# A nanobody against a trigger factor ribosome-binding domain protein

The nanobody covers a patch of helix, loop and strand on its target, a bacterial protein annotated as containing a trigger factor ribosome-binding domain. Hydrophobic side chains lie among polar and charged ones across this surface.

Target sequence: MIDIEFKLNGRKVRPNDIANELERAMLKQVQDNIAEKLRGIRDPETGEAPKVTVKGRGLNDLSFEVSGSEALVAEVKRRLS

Starting nanobody: QVQLVESGGGLVQPGRSLRLSCAASGYTISGNISAWYRQAPGKQRELVASIFTNGGAAYADSVKGRFTISRDNGKNTVYLQMNSLKPEDTAVYYCNVNFGKYWGQGTQVTVSS

This is the structural model for those sequences.
Amino acid sequence: MIDIEFKLNGRKVRPNDIANELERAMLKQVQDNIAEKLRGIRDPETGEAPKVTVKGRGLNDLSFEVSGSEALVAEVKRRLS
Amino acid sequence: QVQLVESGGGLVQPGRSLRLSCAASGYTISGNISAWYRQAPGKQRELVASIFTNGGAAYADSVKGRFTISRDNGKNTVYLQMNSLKPEDTAVYYCNVNFGKYWGQGTQVTVSS
């Protein structure tokens, strides 16, 4: 199971907690798109699914961080490019 | 290299329509989220519309009922149909693919008498 966390302006948020309908729909779709692109991937050193943090100040300023082995990080970055 | 090229902007009178296109090369837009943003002078860039991988769409309240986002996967192109244009819609419109990763250069839309 892929663990996807959002941090907007340094605060953890869940898409369902966002009041603006457009922003909520967009973040839900970002979450789903990342999960689909990373489906089935596992860290070759630990066997664990990736943990991805999506961060930014707003929807036009999103980036991601991933933790894990160098091999996992490289593959995640390739799939999300 | 990934390139997004917007077109279709221009100067039009209030109440008229424009259709913006965003042609992608070097990147397949199916399977990715696409969006249109706009930025008026002196304002921050704002999300206008987004089309999702399943074909669903969401819109800013200020454009609901007037604007329609769509995608033609065969042409690798995203569209924004803008009807009933108002002076408040004047802005540079930007195409975005992959939740902020790829951006076009923008196309100017000016709505004025």
């Amino acid at each position: 199971m892929i663990d996807i966390e959002f941090k907007l302006n340094g605060r953890k948020v869940r898409p369902n907690d966002i009041a603006n309908e457009l922003e909520r729909a967009m973040l839900k779709q970002v979450q789903d798109n990342i999960a689909e692109k990373l489906r089935g991937i596992r860290d070759p050193e630990t066997g664990e699914a990736p943990k991805v943090t999506v961060k930014g100040r707003g929807l036009n300023d999103l980036s991601f961080e991933v933790s894990g082995s160098e091999a996992l990080v490289a593959e995640v970055k390739r799939r999300l490019s | 290299q990934v390139q997004l090229v917007e077109s279709g902007g221009g100067l039009v009178q209030p109440g008229r329509s424009l259709r913006l296109s965003c042609a992608a090369s070097g990147y397949t837009i199916s399977g990715n989220i696409s969006a249109w943003y706009r930025q008026a002078p002196g304002k921050q860039r704002e999300l206008v519309a987004s089309i999702f991988t399943n074909g669903g769409a969401a819109y800013a309240d200020s454009v609901k009922g007037r604007f329609t986002i769509s995608r033609d996967n065969g042409k690798n192109t995203v569209y924004l149909q803008m009807n009933s244009l108002k002076p408040e819609d004047t802005a540079v419109y930007y195409c975005n693919v992959n939740f902020g990763k790829y951006w076009g250069q923008g196309t100017q839309v000016t709505v004025s008498s």

All structures and outcomes here are computed, with nothing measured at the bench. Numbering runs sequentially along each chain, without an antibody scheme. Each candidate mutates the template, the best binder so far, and is compared with it.

## 1. Ile33Val + Ser50Asn + Tyr59Arg

The binder's Ile33, in CDR1, rests on target Met26, Gln29, Val30 and Asn33. In CDR2, Ser50 grazes target Met26 and Tyr59 grazes target Leu22. According to the prediction, these mutations make the binder far worse at holding the target. No reliable bound structure emerges, so the cause cannot be traced.

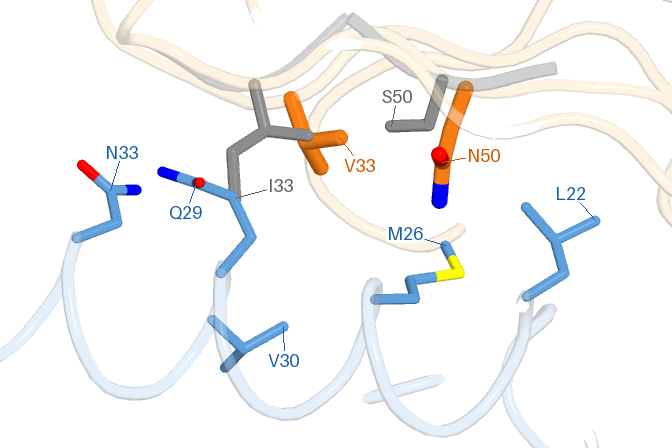
Ile33Val and Ser50Asn near target Met26, Gln29 and Asn33, with old side chains gray, new ones orange and target residues blue. Only one of the repeated predictions is pictured each time, with dashes for its possible hydrogen bonds; the text follows the consensus of the predictions, so the two can differ.

## 2. Ile33Tyr + Phe52Leu + Lys101Asn

Alongside the binder's Ile33, Phe52 of CDR2 lies against target Ala25, Met26 and Gln29, while Lys101 of CDR3 brushes target Leu80 and Ser81. The resulting binder is predicted to be far looser than the template. Its placement is again uncertain, leaving no contacts to interpret.

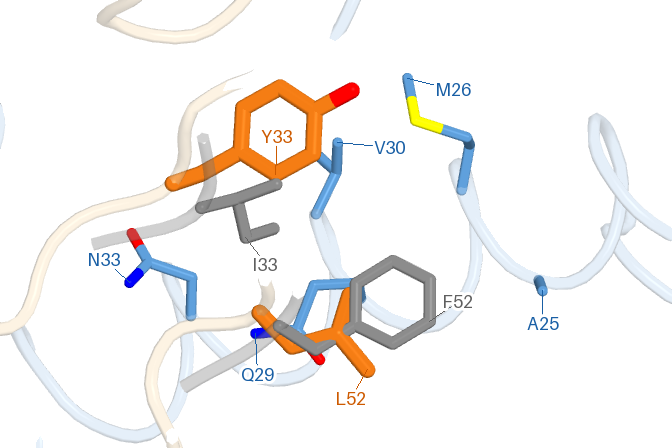
Ile33Tyr and Phe52Leu near target Ala25, Met26, Gln29 and Asn33.

## 3. Phe52Gly

This removes the binder's ring from target Ala25, Met26 and Gln29. The candidate is expected to bind more tightly and becomes the template. Gly52 hardly reaches the target and binder Ile33 leaves Met26, but the binder's Ser50 and Gly56 backbone now hydrogen-bond to target Gln29. The ring probably kept CDR2 from settling against that amide.

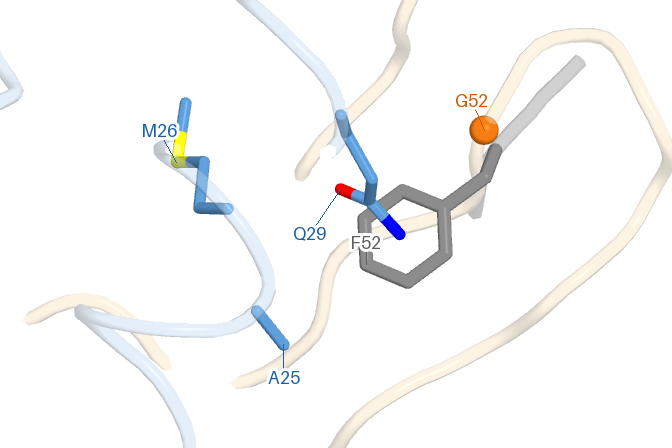
Phe52Gly beside target Ala25, Met26 and Gln29.

## 4. Asn32Thr + Ile33Asn

In CDR1, Asn32 hydrogen-bonds to target Lys37, and Ile33 covers target Gln29, Val30 and Asn33. The prediction has this pair weakening the binder's hold. Thr32 loses the bond, and the new asparagine shifts to target Met26. Binder Asn98 also releases Lys37, though the Gly31 backbone picks it up. Lost polar bonds and poorer hydrophobic cover may both contribute.

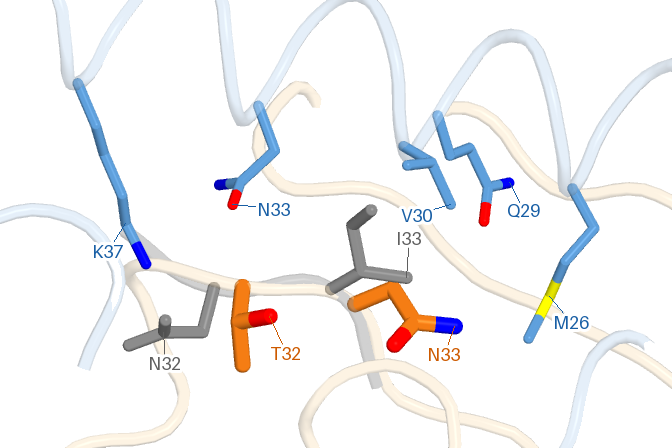
Asn32Thr and Ile33Asn near target Met26, Gln29, Val30, Asn33 and Lys37.

## 5. Tyr27Trp + Ile51Ser

Tyr27 of CDR1 lightly touches target Lys37 and Ser81, and Ile51 of CDR2 skims target Gln29. The modelled result is a looser binder than the template. Both replacements remain peripheral, but binder Asn98 loses its hydrogen bond to target Lys37, suggesting an indirect cost.

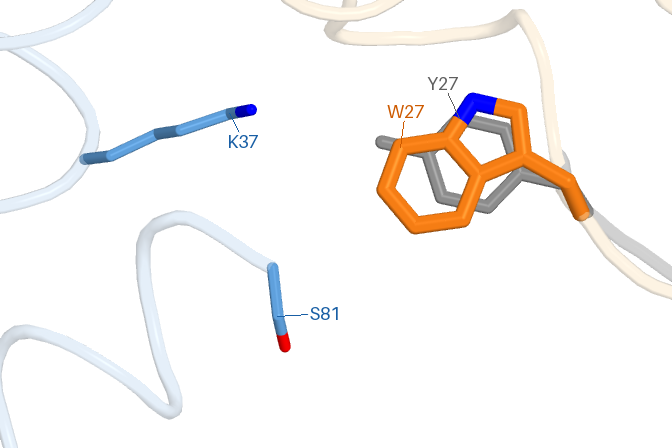
Tyr27Trp beside target Lys37 and Ser81.

## 6. Ile51Ser + Tyr59Arg + Gly100Asp

The binder's Ile51 and Tyr59 just reach target Gln29 and Leu22, respectively, and Gly100 in CDR3 has no lasting contact. This candidate is predicted to bind more loosely. Asp100 hydrogen-bonds to the target's Leu62 backbone but sits beside target Asp61. Repulsion between the carboxylates may outweigh the new bond, although the other mutations could share the cost.

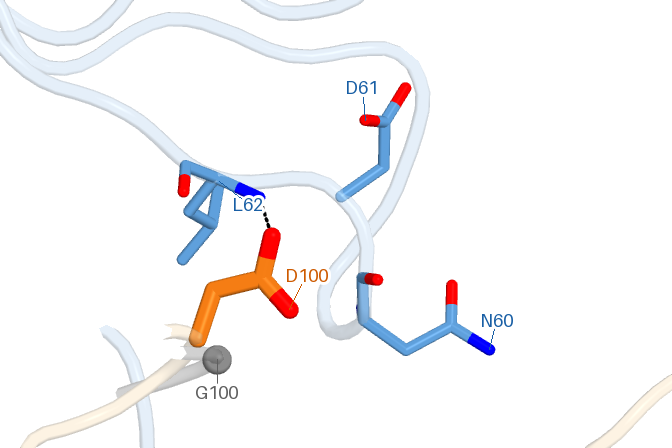
Gly100Asp beside target Asn60, Asp61 and Leu62.

## 7. Ile33Arg + Gly52Gln

The binder's Ile33 sits on target Gln29, Val30 and Asn33, with Gly52 at the edge of Gln29. By the prediction, these mutations leave the binder far worse at holding the target. No dependable complex is found. Two longer polar side chains might crowd the helix, but there are no contacts to confirm this.

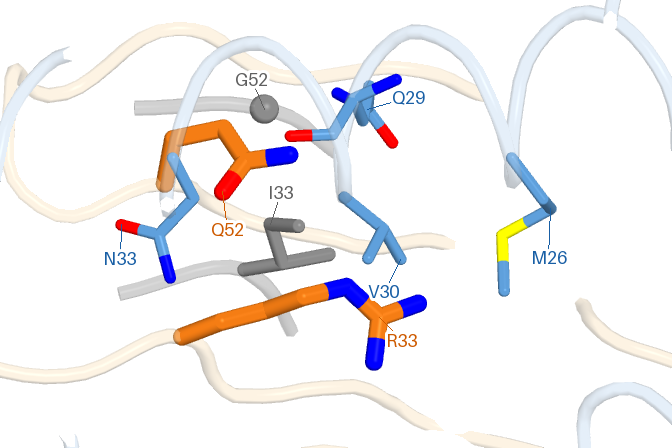
Ile33Arg and Gly52Gln near target Met26, Gln29, Val30 and Asn33.

## 8. Ala58Thr + Asn96Gln

Ala58 of CDR2 brushes target Leu22 and Ala25, and Asn96 of CDR3 brushes target Met26. The computed result is a far looser binder than the template. Thr58 packs more closely on its two neighbors and Gln96 stays marginal, while binder Phe99 loses target Leu62. These modest shifts do not explain so large a drop.

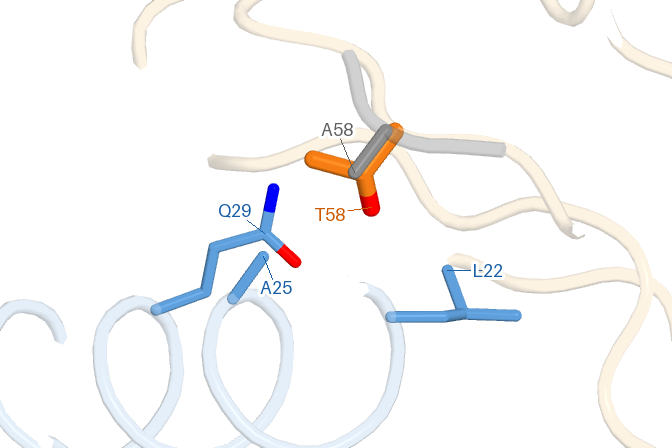
Ala58Thr beside target Leu22, Ala25 and Gln29.

## 9. Ile51Gln + Gly100Leu + Tyr102Arg

The binder's Ile51 skims target Gln29, while Gly100 and Tyr102 in CDR3 make no persistent contact. The candidate is predicted to bind more tightly, and all three mutations enter the template. Leu100 lies on the target strand at Ser63 and Phe64, and binder Lys101 settles against target Asp61. Gln51 and Arg102 touch only lightly. Hydrophobic packing on the strand is a plausible reason, though no mutation is isolated.

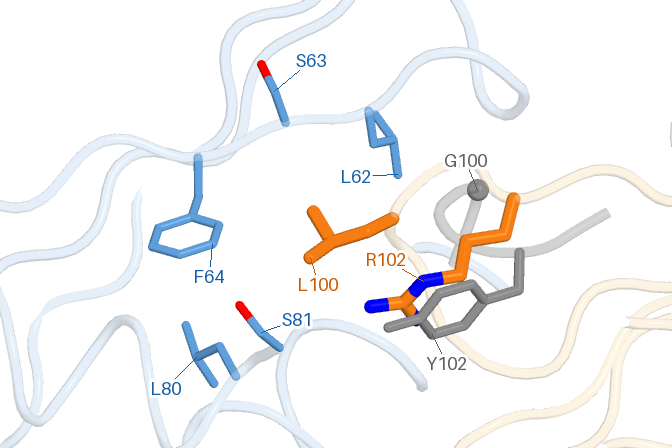
Gly100Leu and Tyr102Arg near target Leu62, Ser63, Phe64 and Ser81.

## 10. Gly52Phe + Leu100Gly + Arg102Tyr

Three binder positions revert to their starting residues. In the template, Gly52 grazes target Gln29, Leu100 covers Ser63 and Phe64, and Arg102 grazes Ser81. According to the prediction, reverting makes the binder far worse at holding the target. Phe52 returns to target Ala25 and Gln29, both CDR2 hydrogen bonds to Gln29 disappear, and the strand is uncovered. Both losses probably matter.

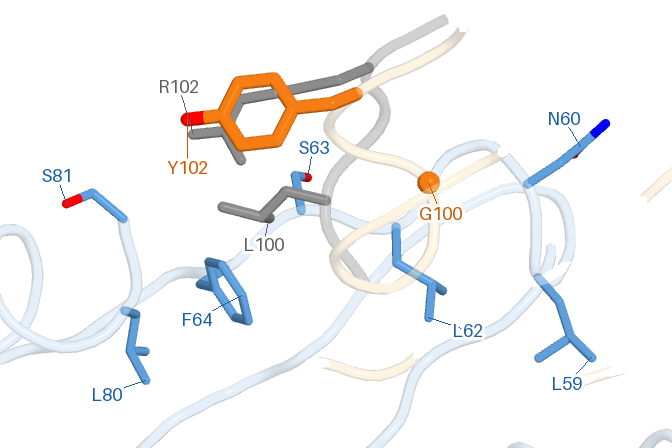
Leu100Gly and Arg102Tyr near target Leu62, Ser63, Phe64 and Ser81.

## 11. Ile33Pro + Leu100Asn

The binder's Ile33 now contacts target Gln29 and Asn33, and Leu100 contacts target Ser63 and Phe64. The resulting binder is expected to be looser than the template. Pro33 keeps only Asn33, Asn100 finds no stable partner, and binder Phe99 trades target Ile34 and Leu62 for Met26. A polar amide seems a poor substitute for leucine here, and proline may add to the loss.

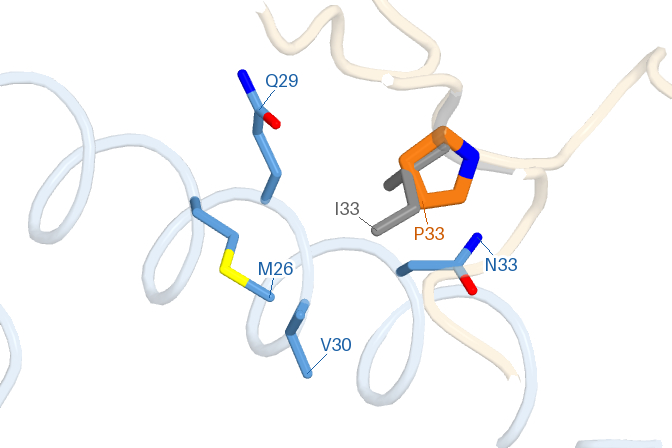
Ile33Pro beside target Met26, Gln29, Val30 and Asn33.

## 12. Ala35Met + Gly52Arg + Leu100Phe

Ala35 of CDR1 just reaches target Met26, binder Gly52 grazes target Gln29, and binder Leu100 rests on the strand. This candidate is predicted to bind far more loosely. Yet Met35 packs on target Met26, Arg52 forms a salt bridge with target Asp32, and Phe100 extends to target Ile34 and Leu62. The binder's Ser50 loses Met26 and its Gly56 loses the bond to Gln29, so added bulk may displace CDR2.

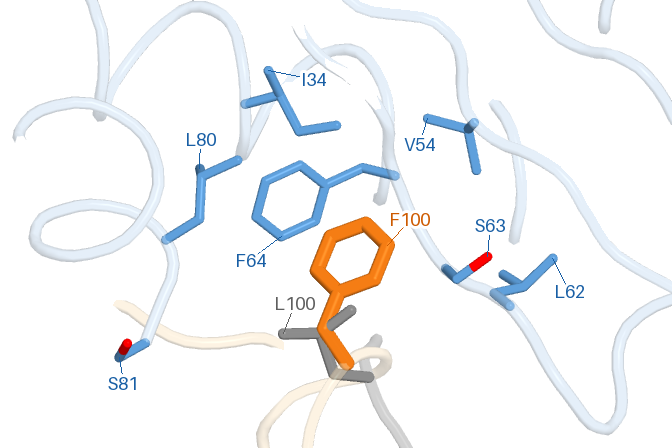
Leu100Phe among target Ile34, Leu62, Ser63 and Phe64.

## 13. Tyr27Asp + Ala58Leu

The binder's Tyr27 brushes target Lys37 and Ser81, and its Ala58 rests on target Leu22. The prediction gives this pair a weaker hold on the target. Asp27 stays peripheral, while Leu58 moves onto target Ala25, Met26 and Gln29. Framework Lys64 loses its salt bridge to target Glu21, although repulsion between binder Asp61 and Glu21 also goes. The larger leucine may shift this edge of the interface.

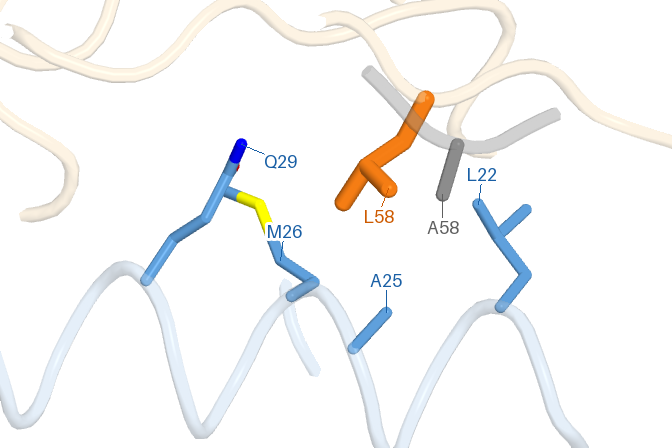
Ala58Leu beside target Leu22, Ala25, Met26 and Gln29.

## 14. Tyr27Val + Ser50Trp

Binder Tyr27 lies at the rim, near target Lys37 and Ser81, while binder Ser50 touches target Met26 and hydrogen-bonds to Gln29. The modelled binder is tighter than the template and replaces it. Trp50 spreads over target Leu22, Ala25, Met26 and Gln29 and hydrogen-bonds to the Leu22 backbone. Binder Lys101 and Trp103 gain bonds to the target backbone at Leu62 and Asn60, respectively. The indole's broad cover probably outweighs the lost Gln29 bonds, though Val27, with no lasting contact, could help indirectly.

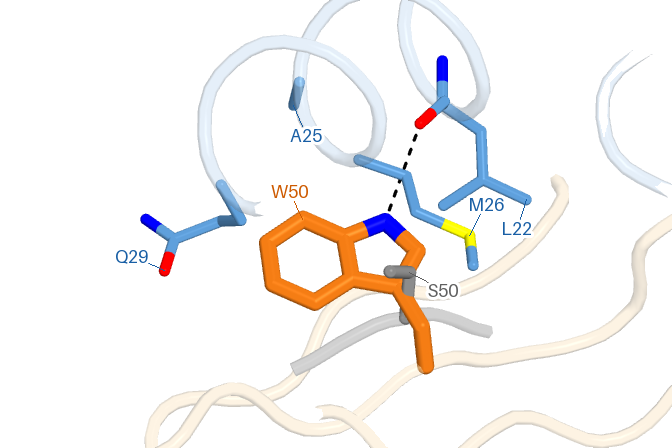
Ser50Trp beside target Leu22, Ala25, Met26 and Gln29.

## 15. Gly31His + Ala58Trp

The backbone of Gly31, in CDR1, hydrogen-bonds to target Asn33, and binder Ala58 grazes target Leu22. The candidate is expected to bind far more loosely. His31 loses the bond, and Trp58 packs on target Ala25. Glycine may permit a loop shape that histidine resists, or the second tryptophan may crowd CDR2.

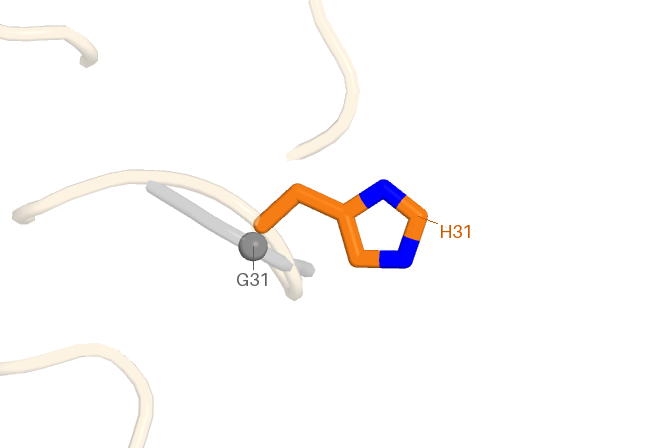
Gly31His, with no target residue close enough to be drawn.

## 16. Lys101Ser

The binder's Lys101 lies along target Asp61 and Leu62, with a salt bridge to the first and a backbone-to-backbone hydrogen bond to the second. According to the prediction, Lys101Ser makes the binder about as good at holding the target, so the template stays. Ser101 loses the salt bridge but keeps the backbone bond, suggesting that the charge is dispensable.

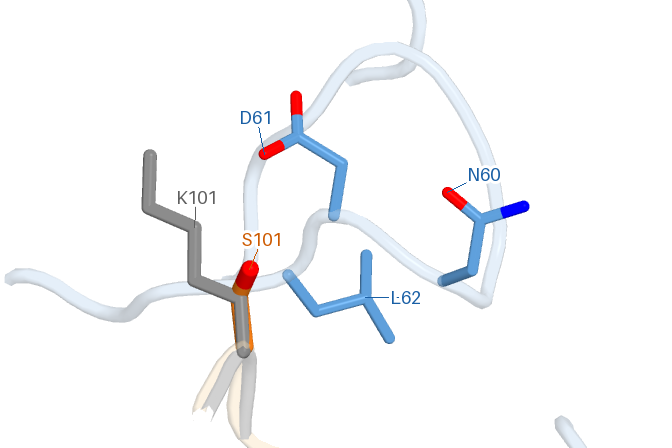
Lys101Ser beside target Asn60, Asp61 and Leu62.

## The resulting design

The best design is candidate 14, carrying Tyr27Val + Ser50Trp + Ile51Gln + Phe52Gly + Gly100Leu + Tyr102Arg. It is predicted to bind far better than the starting nanobody, with a confidently modelled interface.

Final nanobody: QVQLVESGGGLVQPGRSLRLSCAASGVTISGNISAWYRQAPGKQRELVAWQGTNGGAAYADSVKGRFTISRDNGKNTVYLQMNSLKPEDTAVYYCNVNFLKRWGQGTQVTVSS

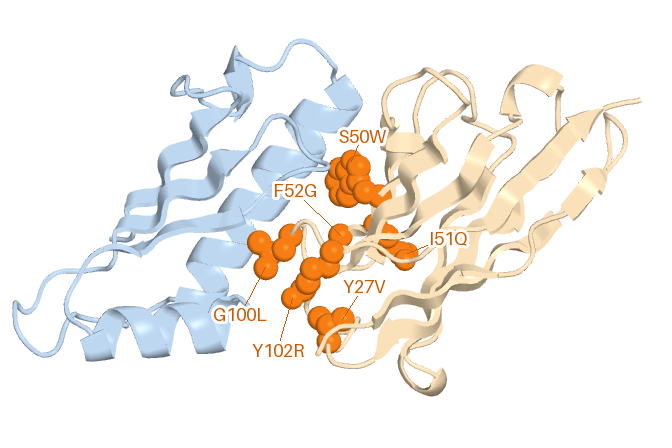
The whole final complex, with the target pale blue, the binder pale orange and side chains that differ from the start as orange spheres.

## What the target wants

The predictions favor hydrophobic cover of the target helix from Leu22 to Ile34: a broad aromatic at binder position 50, supported by Leu47, Ile33 and Phe99. They favor glycine at binder position 52, apparently to leave room, and leucine at 100 against target Ser63 and Phe64.

Hydrogen bonds frame this core. The binder's Gly31 backbone holds target Asn33, and its Asn32 and Asn98 hold target Lys37. Binder Tyr37, Trp103 and the backbone at 101 engage the target backbone from Leu59 to Leu62.

Changes to avoid, as far as the predictions go, are replacing binder Gly31 or Ile33, enlarging positions 52 or 58, and putting an acid or small polar group at 100. Most were tested alongside other mutations, so their individual costs remain uncertain. Extra contacts alone do not ensure a better prediction.